Biochemist: What is the target, and which binder do we start from?

Structural biologist: It is a FeoA-like domain-containing protein from Planctomycetota, annotated as a ferrous iron transporter; the sequence may be only one domain of it. The binder is a nanobody, a single antibody domain, numbered here straight along the chain. Nothing here was measured in the laboratory: the structures and the effects on binding are all computational predictions.

Target sequence: MMDRTLQSSFSTTGKSQMEKTNTKTLDKIQAGTAVRIAAIEAGRGLKNRLAAMGLLADVDIRVVRNDGAGQIIISVKSSKIILGRGMSHKVFVVEI
Starting nanobody: EVQLVESGGGLVQAGGSLRLSCVASGITLGNSRNAWYRQPPGNERDWVATIHGDDIEYADSVKGRFTVSRDNAKNTLYLQMNSLEPEDTATYYCWDADYPIWGQGTLVTVSS

In silico complex, binder last:
Amino acid sequence: MMDRTLQSSFSTTGKSQMEKTNTKTLDKIQAGTAVRIAAIEAGRGLKNRLAAMGLLADVDIRVVRNDGAGQIIISVKSSKIILGRGMSHKVFVVEI
Amino acid sequence: EVQLVESGGGLVQAGGSLRLSCVASGITLGNSRNAWYRQPPGNERDWVATIHGDDIEYADSVKGRFTVSRDNAKNTLYLQMNSLEPEDTATYYCWDADYPIWGQGTLVTVSS
């Protein structure tokens, strides 16, 4: 039985090159949504402050409340954190 | 196939200049949010500059020395780096937030 060529052509790489997954800034994510941090557009000082709160690239978070008034409540490792728009619009995420 | 390809990196003396290019294929940069990041050896990837429509922002460490621009006819993002310092040594990455996609990076080494 020589139908083993599927093993090498079995690669699941096609997803990344042919699919689009727009990022959004965290301030635009509706309550109840789980997201993953893709990039942080902040200088080292602000990036370090966000990191101290657990907000790093590739970290999963959940938006708890977003009333559109510029503040957002998120859950990071079961802790709730309040972020103002000055921070949340610099955090780029992908919904998961 | 969608990709971003950076070029223009190399070895340069402190005080010198380099211009990096990032050519996009498979996507149109247009009015996308595009950025340069850099990863110094042994460190995390740091934000350098962003262009989004007419809005341009820079990290404080590069303001006045670096200029980001985009040529939509060539589908290319540029980073002009002047007055280079050894602390600017890093692999520089191009990023498109709308896809999203990272380039593969181009190494810049600034010798003292």

Biochemist: What does the site look like?

Structural biologist: It mixes greasy and charged patches. The target offers Ala39, Ile40 and Phe92 on strands, Glu41 in a loop, Arg44 and Lys47 on a helix, and a loop around Thr21 and Thr23. In the starting model, the binder's Arg33 in CDR1 pairs with Glu41, framework Asp46 pairs with Arg44 and Lys47, and Trp95 in CDR3 covers Ala39 and Phe92. The CDR3 backbone also hydrogen-bonds along the Thr21–Thr23 loop.

Biochemist: Take CDR2 first, with Thr50Asn. What does Thr50 do?

Structural biologist: It hydrogen-bonds to the target's Glu41 and sits against it. The mutant is predicted to impair binding severely, so the starting design stays the best. The model no longer places the binder with confidence, leaving no new contacts to read. Asn is also polar but bulkier, so the spot may be tight.

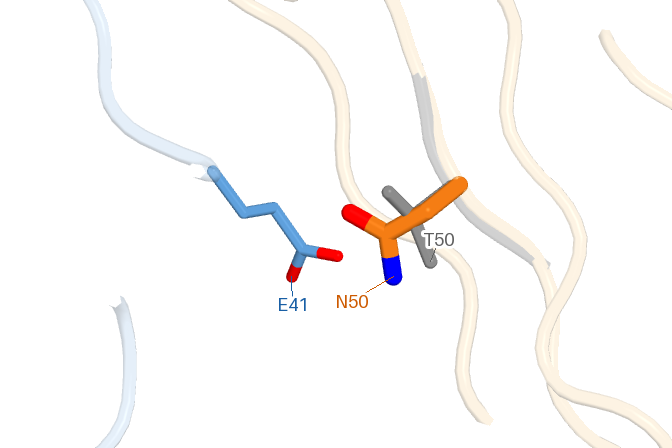
Thr50Asn, with the old side chain gray, the new one orange and the target's Glu41 blue, the variant being laid onto the earlier design's pose. Here and below, any dashes link polar atoms that lie close in one sampled model; the description keeps to bonds found in a majority of the models.

Biochemist: Next, a triple mutant: Arg33Asn, Glu57Ser and Tyr99Phe. What do the old residues touch?

Structural biologist: Arg33 forms the salt bridge with Glu41 and rests on Phe92. Glu57, in CDR2, lies near Glu41 with the same negative charge. Tyr99, in CDR3, covers Lys20 and pairs with Thr21 backbone to backbone. Together the changes are predicted to impair binding by a wide margin, and they are dropped. No reliable pose remains. Losing Arg33's positive charge is a plausible cause, but the three changes can't be separated.

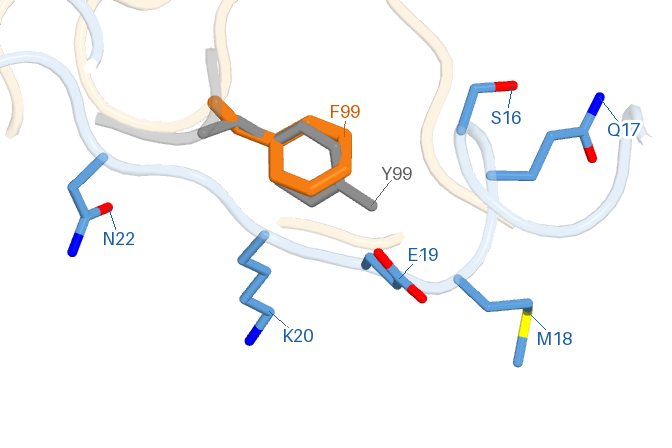
Tyr99Phe, laid onto the earlier design's pose, near the target's Lys20, Asn22 and neighboring residues 16 to 19.

Biochemist: What about Trp95Phe alone? It keeps an aromatic ring.

Structural biologist: Trp95 lies over the target's Ala39 and Phe92. Binding is predicted to be greatly impaired by this change, and the best design so far is unchanged. Again the model gives no dependable placement. Phe is aromatic too, but smaller, so it probably covers less of this greasy patch.

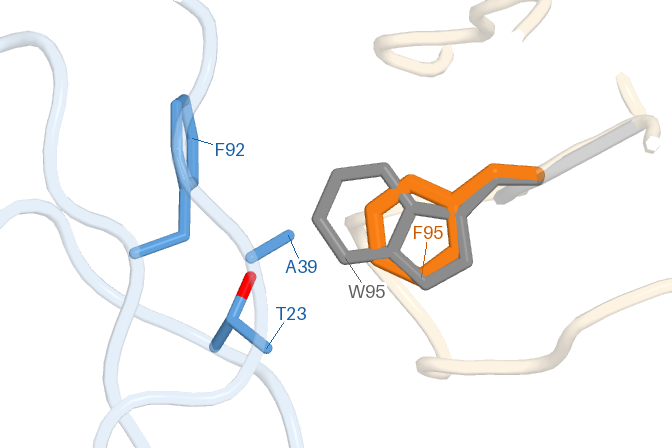
Trp95Phe, laid onto the earlier design's pose, with the target's Thr23, Ala39 and Phe92.

Biochemist: Back to position 50, now with Thr50Pro. The old contact is still Glu41?

Structural biologist: Yes, the hydrogen bond and the packing against Glu41. This mutant is predicted to impair binding, though less drastically than Thr50Asn, and it is not kept. The binder settles in a different pose, where Pro50 lies against the target's Ile82. Proline's side chain cannot hydrogen-bond to Glu41, which may be part of the reason.

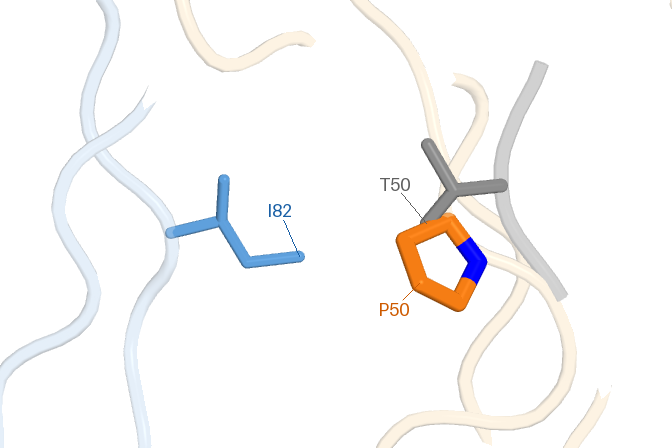
Thr50Pro, with the old binder laid onto the new pose, and the target's Ile82.

Biochemist: Now Arg33Gln by itself, which keeps a long polar side chain.

Structural biologist: Here only the residue that pairs with Glu41 and rests on Phe92 is altered. The prediction is a large loss of binding, so Arg33 stays. No trustworthy pose comes back. Gln is polar but uncharged, so it cannot form the salt bridge, and that charge seems to matter.

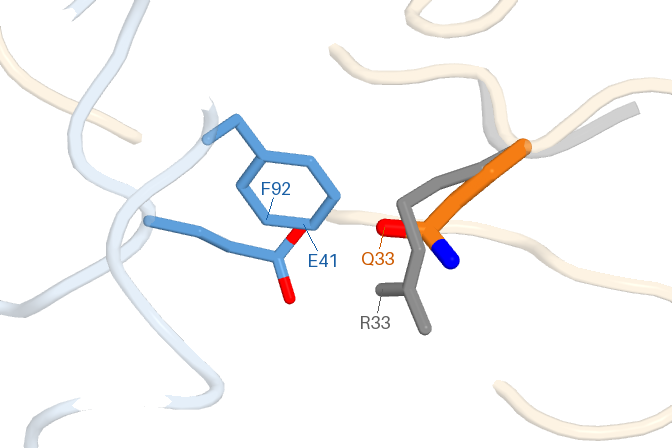
Arg33Gln, laid onto the earlier design's pose, with the target's Glu41 and Phe92.

Biochemist: Another triple: Thr50Tyr, Trp95His and Tyr99Lys.

Structural biologist: That alters the Glu41 contact at Thr50, the Ala39 and Phe92 contact at Trp95, and the Lys20 packing at Tyr99. The mutant is predicted to impair binding heavily and is set aside, with no confident interface to inspect. His is smaller and more polar than Trp, a likely handicap on a greasy patch, but the combination hides each change's share.

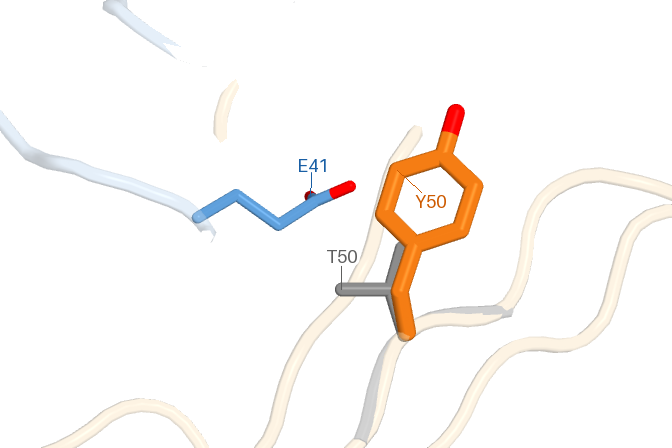
Thr50Tyr, laid onto the earlier design's pose, with the target's Glu41.

Biochemist: And Gly30Lys, in CDR1?

Structural biologist: Gly30 has no steady contact with the target. The change is predicted to improve binding, so this mutant becomes the best design so far. Yet Lys30 makes no steady contact either. The contacts don't explain the gain.

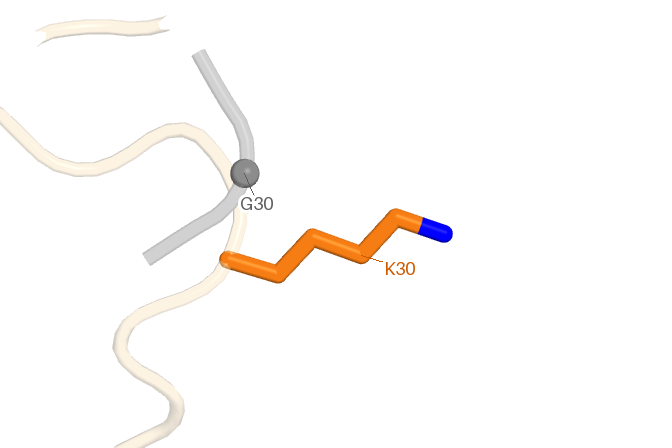
Gly30Lys, with no target residue close enough to be drawn.

Biochemist: On top of Gly30Lys, then, consider Arg33Leu, Ala97Arg and Tyr99Arg.

Structural biologist: Arg33 still pairs with Glu41. Ala97, in CDR3, bonds to Thr23 through its backbone, while Tyr99 bonds to Thr21 the same way and packs on Met18, Glu19 and Lys20. Binding is predicted to suffer badly, and the trio is rejected without a pose worth reading. Leu cannot replace Arg33's charge, and two new positive charges near Lys20 may repel it; which matters more is unclear.

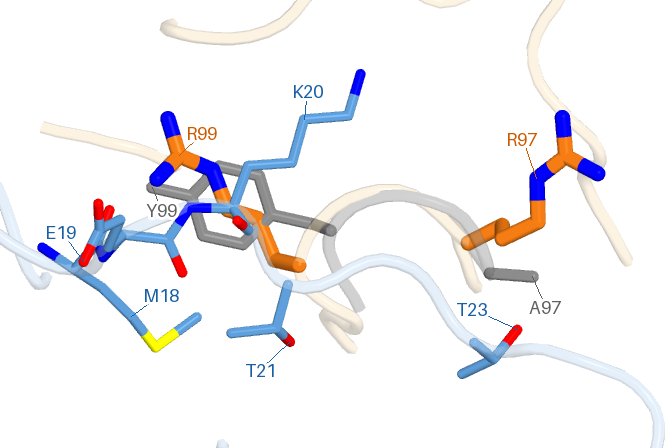
Ala97Arg and Tyr99Arg, laid onto the earlier design's pose, with the target's Met18, Glu19, Lys20, Thr21 and Thr23.

Biochemist: Next come Asp54Ser in CDR2, and Asp98Asn and Pro100Asn in CDR3.

Structural biologist: Asp54 has no steady contact. Asp98 packs on Lys20 and pairs with Asn22 backbone to backbone; Pro100 rests on Thr23 and Val94. Together these changes are predicted to improve binding, and all three are carried forward with Gly30Lys. Asn98 keeps the backbone pairing but gives up Lys20. Asn100 keeps its neighbors and adds Thr21, a polar residue that may suit it. The credit can't be divided among the three.

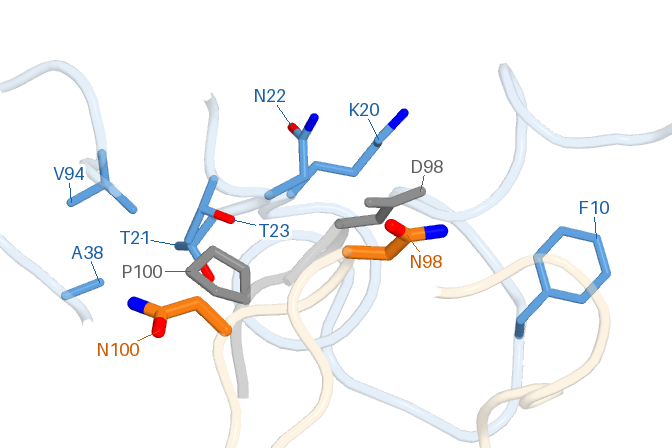
Pro100Asn and Asp98Asn, with the target's Phe10, Lys20, Thr21, Asn22, Thr23, Ala38 and Val94.

Biochemist: What of His52Glu, in CDR2?

Structural biologist: His52 touches nothing steadily. Predicted binding is essentially unchanged, so the best design so far keeps His52. Glu52 makes no steady contact either, though elsewhere the binder's framework Glu44 loses its salt bridge with Lys47. That bridge may therefore contribute little, or something may offset its loss.

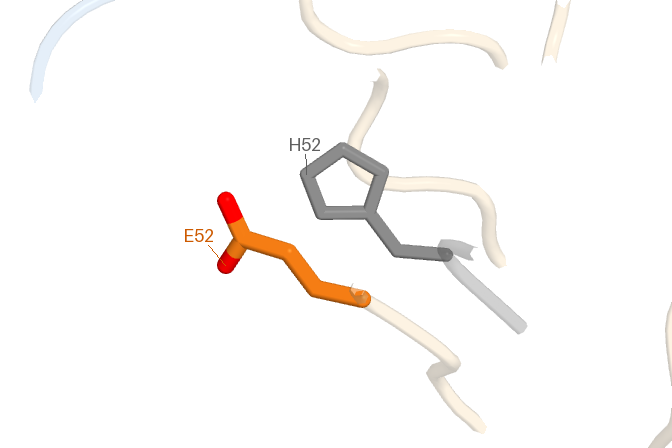
His52Glu, with no target residue close enough to be drawn.

Biochemist: Now Trp95Glu, Ala97Val and Asn100Leu together.

Structural biologist: They replace the cover over Ala39 and Phe92, the residue whose backbone bonds to Thr23, and the Asn that packs on Thr21, Thr23 and Val94. This mutant is predicted to impair binding by a large margin and goes no further. The model cannot settle on an interface. A negative charge in place of Trp95 is a poor match for a greasy patch, though the other two changes may also contribute.

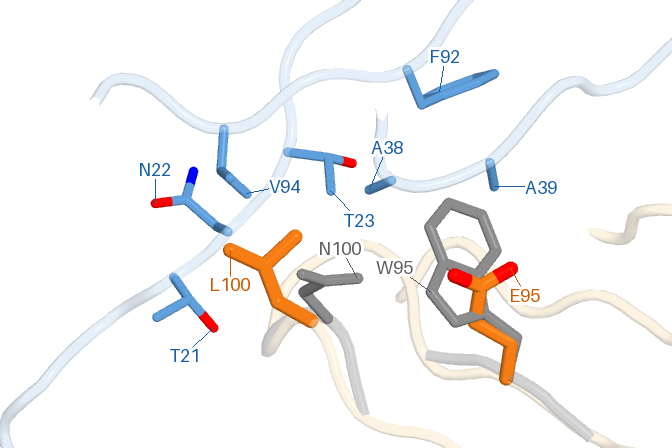
Asn100Leu and Trp95Glu, laid onto the earlier design's pose, with target residues including Thr21, Thr23, Ala39, Phe92 and Val94.

Biochemist: Glu57 sits near a like charge. What happens with Glu57Ser alone?

Structural biologist: The change removes that negative charge beside Glu41. It is predicted to leave binding about where it was, so Glu57 remains. Ser57 has only a marginal contact with Glu41. The like-charge pairing apparently costs little here.

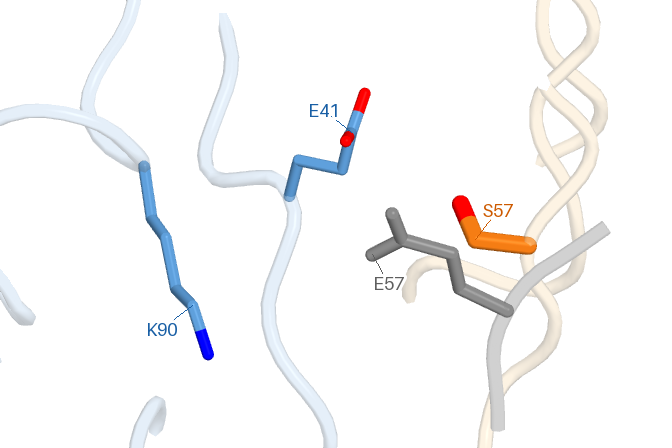
Glu57Ser, with the target's Glu41 and Lys90.

Biochemist: Next, Arg33Asn, Ala97Ile and Asn98Gly.

Structural biologist: Arg33 has its salt bridge with Glu41, and Ala97 and Asn98 pair through their backbones with Thr23 and Asn22. Together the replacements are predicted to be very damaging to binding, and the previous best stands. No confident pose survives. Asn33 lacks the charge to pair with Glu41, a likely factor, but the CDR3 changes can't be judged separately.

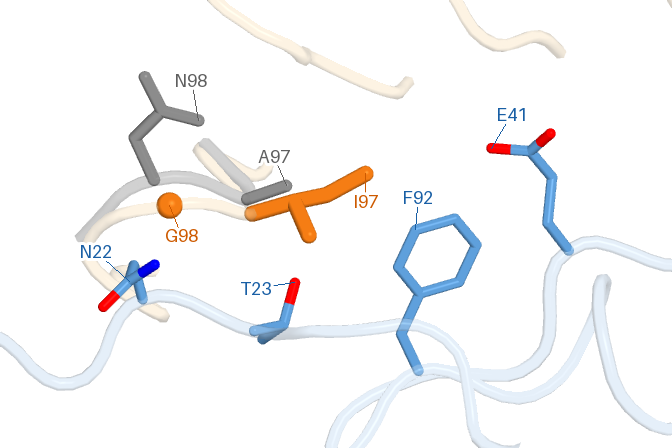
Ala97Ile and Asn98Gly, laid onto the earlier design's pose, with the target's Asn22, Thr23, Glu41 and Phe92.

Biochemist: How about Asn34Leu in CDR1 with His52Glu and Glu57Ser?

Structural biologist: Asn34 and His52 have no steady target contact, and Glu57 is the residue near Glu41. The predicted effect on binding is negligible, and none of the three is adopted. The pose shifts somewhat, Leu34 and Glu52 gain no steady contact, Ser57 only grazes Glu41, and Glu44 again loses Lys47. With so little contact at these positions, a small net effect is plausible.

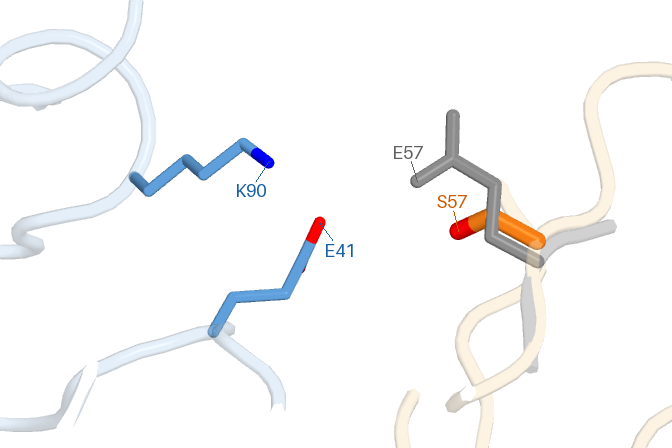
Glu57Ser, from the mutant that also carries Asn34Leu and His52Glu, with the target's Glu41 and Lys90.

Biochemist: And Thr28Ser, also in CDR1?

Structural biologist: Thr28 makes no steady contact with the target. Binding is predicted to stay level, so Thr28 is retained. Ser28 also stays clear of the target, and the two side chains are similar, small and polar.

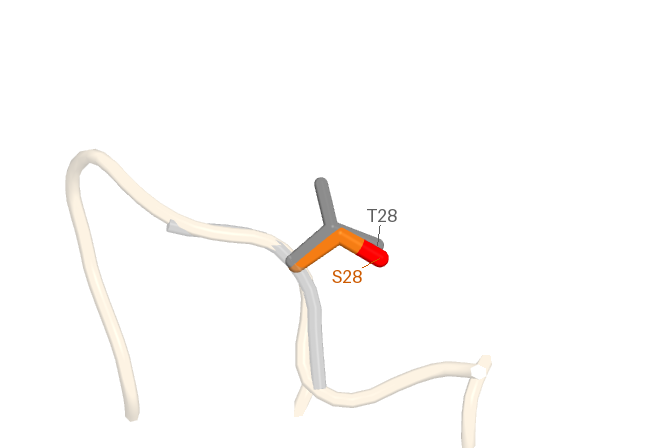
Thr28Ser, with the old binder laid onto the new pose and no target residue close enough to be drawn.

Biochemist: Then Arg33Gly, Ala97Ser and Asn98Ser.

Structural biologist: These alter the Glu41 salt bridge and the two residues that pair with Thr23 and Asn22 through their backbones. The mutant is predicted to impair binding profoundly, and it is discarded. There is no reliable pose. Gly33 has no side chain to reach Glu41, which may weigh heavily, but the shares remain unknown.

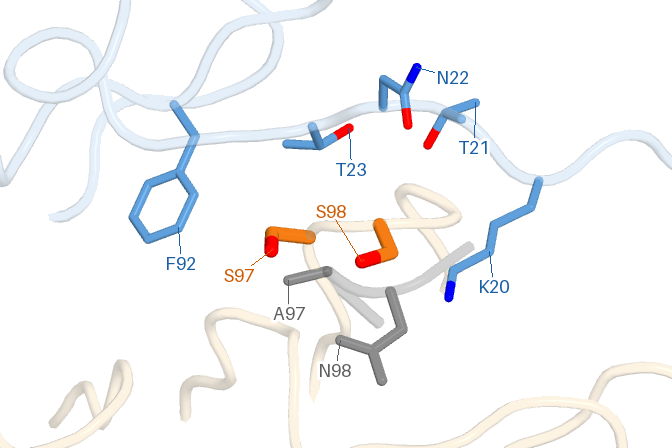
Ala97Ser and Asn98Ser, with the target's Lys20, Thr21, Asn22, Thr23 and Phe92.

Biochemist: Which design finishes as the best?

Structural biologist: The one carrying Gly30Lys, Asp54Ser, Asp98Asn and Pro100Asn. Its predicted binding is far better than the starting design's, and its modelled interface is confident.

Final nanobody: EVQLVESGGGLVQAGGSLRLSCVASGITLKNSRNAWYRQPPGNERDWVATIHGSDIEYADSVKGRFTVSRDNAKNTLYLQMNSLEPEDTATYYCWDANYNIWGQGTLVTVSS

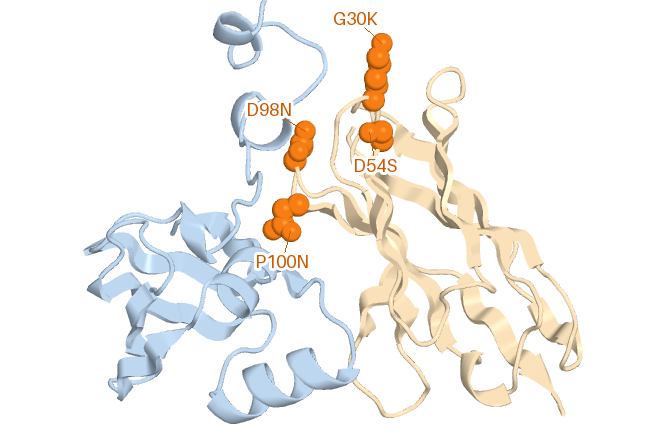
The whole final complex, with the target pale blue, the binder pale orange and the side chains that differ from the start shown as orange spheres.

Biochemist: So what does this target want from a binder?

Structural biologist: The predictions favor a positive charge at position 33, facing the target's Glu41. Gln alone fails there, and every combination that removes Arg33 fares badly. They favor Trp at 95 over Ala39 and Phe92, since even Phe falls well short. At 50 they favor Thr, small and able to hydrogen-bond to Glu41; Asn and Pro each do worse alone.

Biochemist: And the rest of CDR3?

Structural biologist: Less certain. Ala97, Asn98 and Tyr99 meet the Thr21–Thr23 loop largely through their backbones, and the replacements tried at 97 and 99 all fail, but always in company. Asn at 98 and 100 belongs to a favorable set, without proof that either is best. The framework also contributes: Tyr37 meets Ile40, Trp47 covers Glu41 and Ala42, and Asp46 pairs with Arg44 and Lys47, though none of these was varied.

Biochemist: What should a designer avoid?

Structural biologist: By these predictions, losing the charge at 33, shrinking Trp95, or swapping Thr50 for Asn or Pro. Positions 28, 52 and 57 look tolerant of the changes tried. Lys at 30 is favored, for reasons the contacts don't show.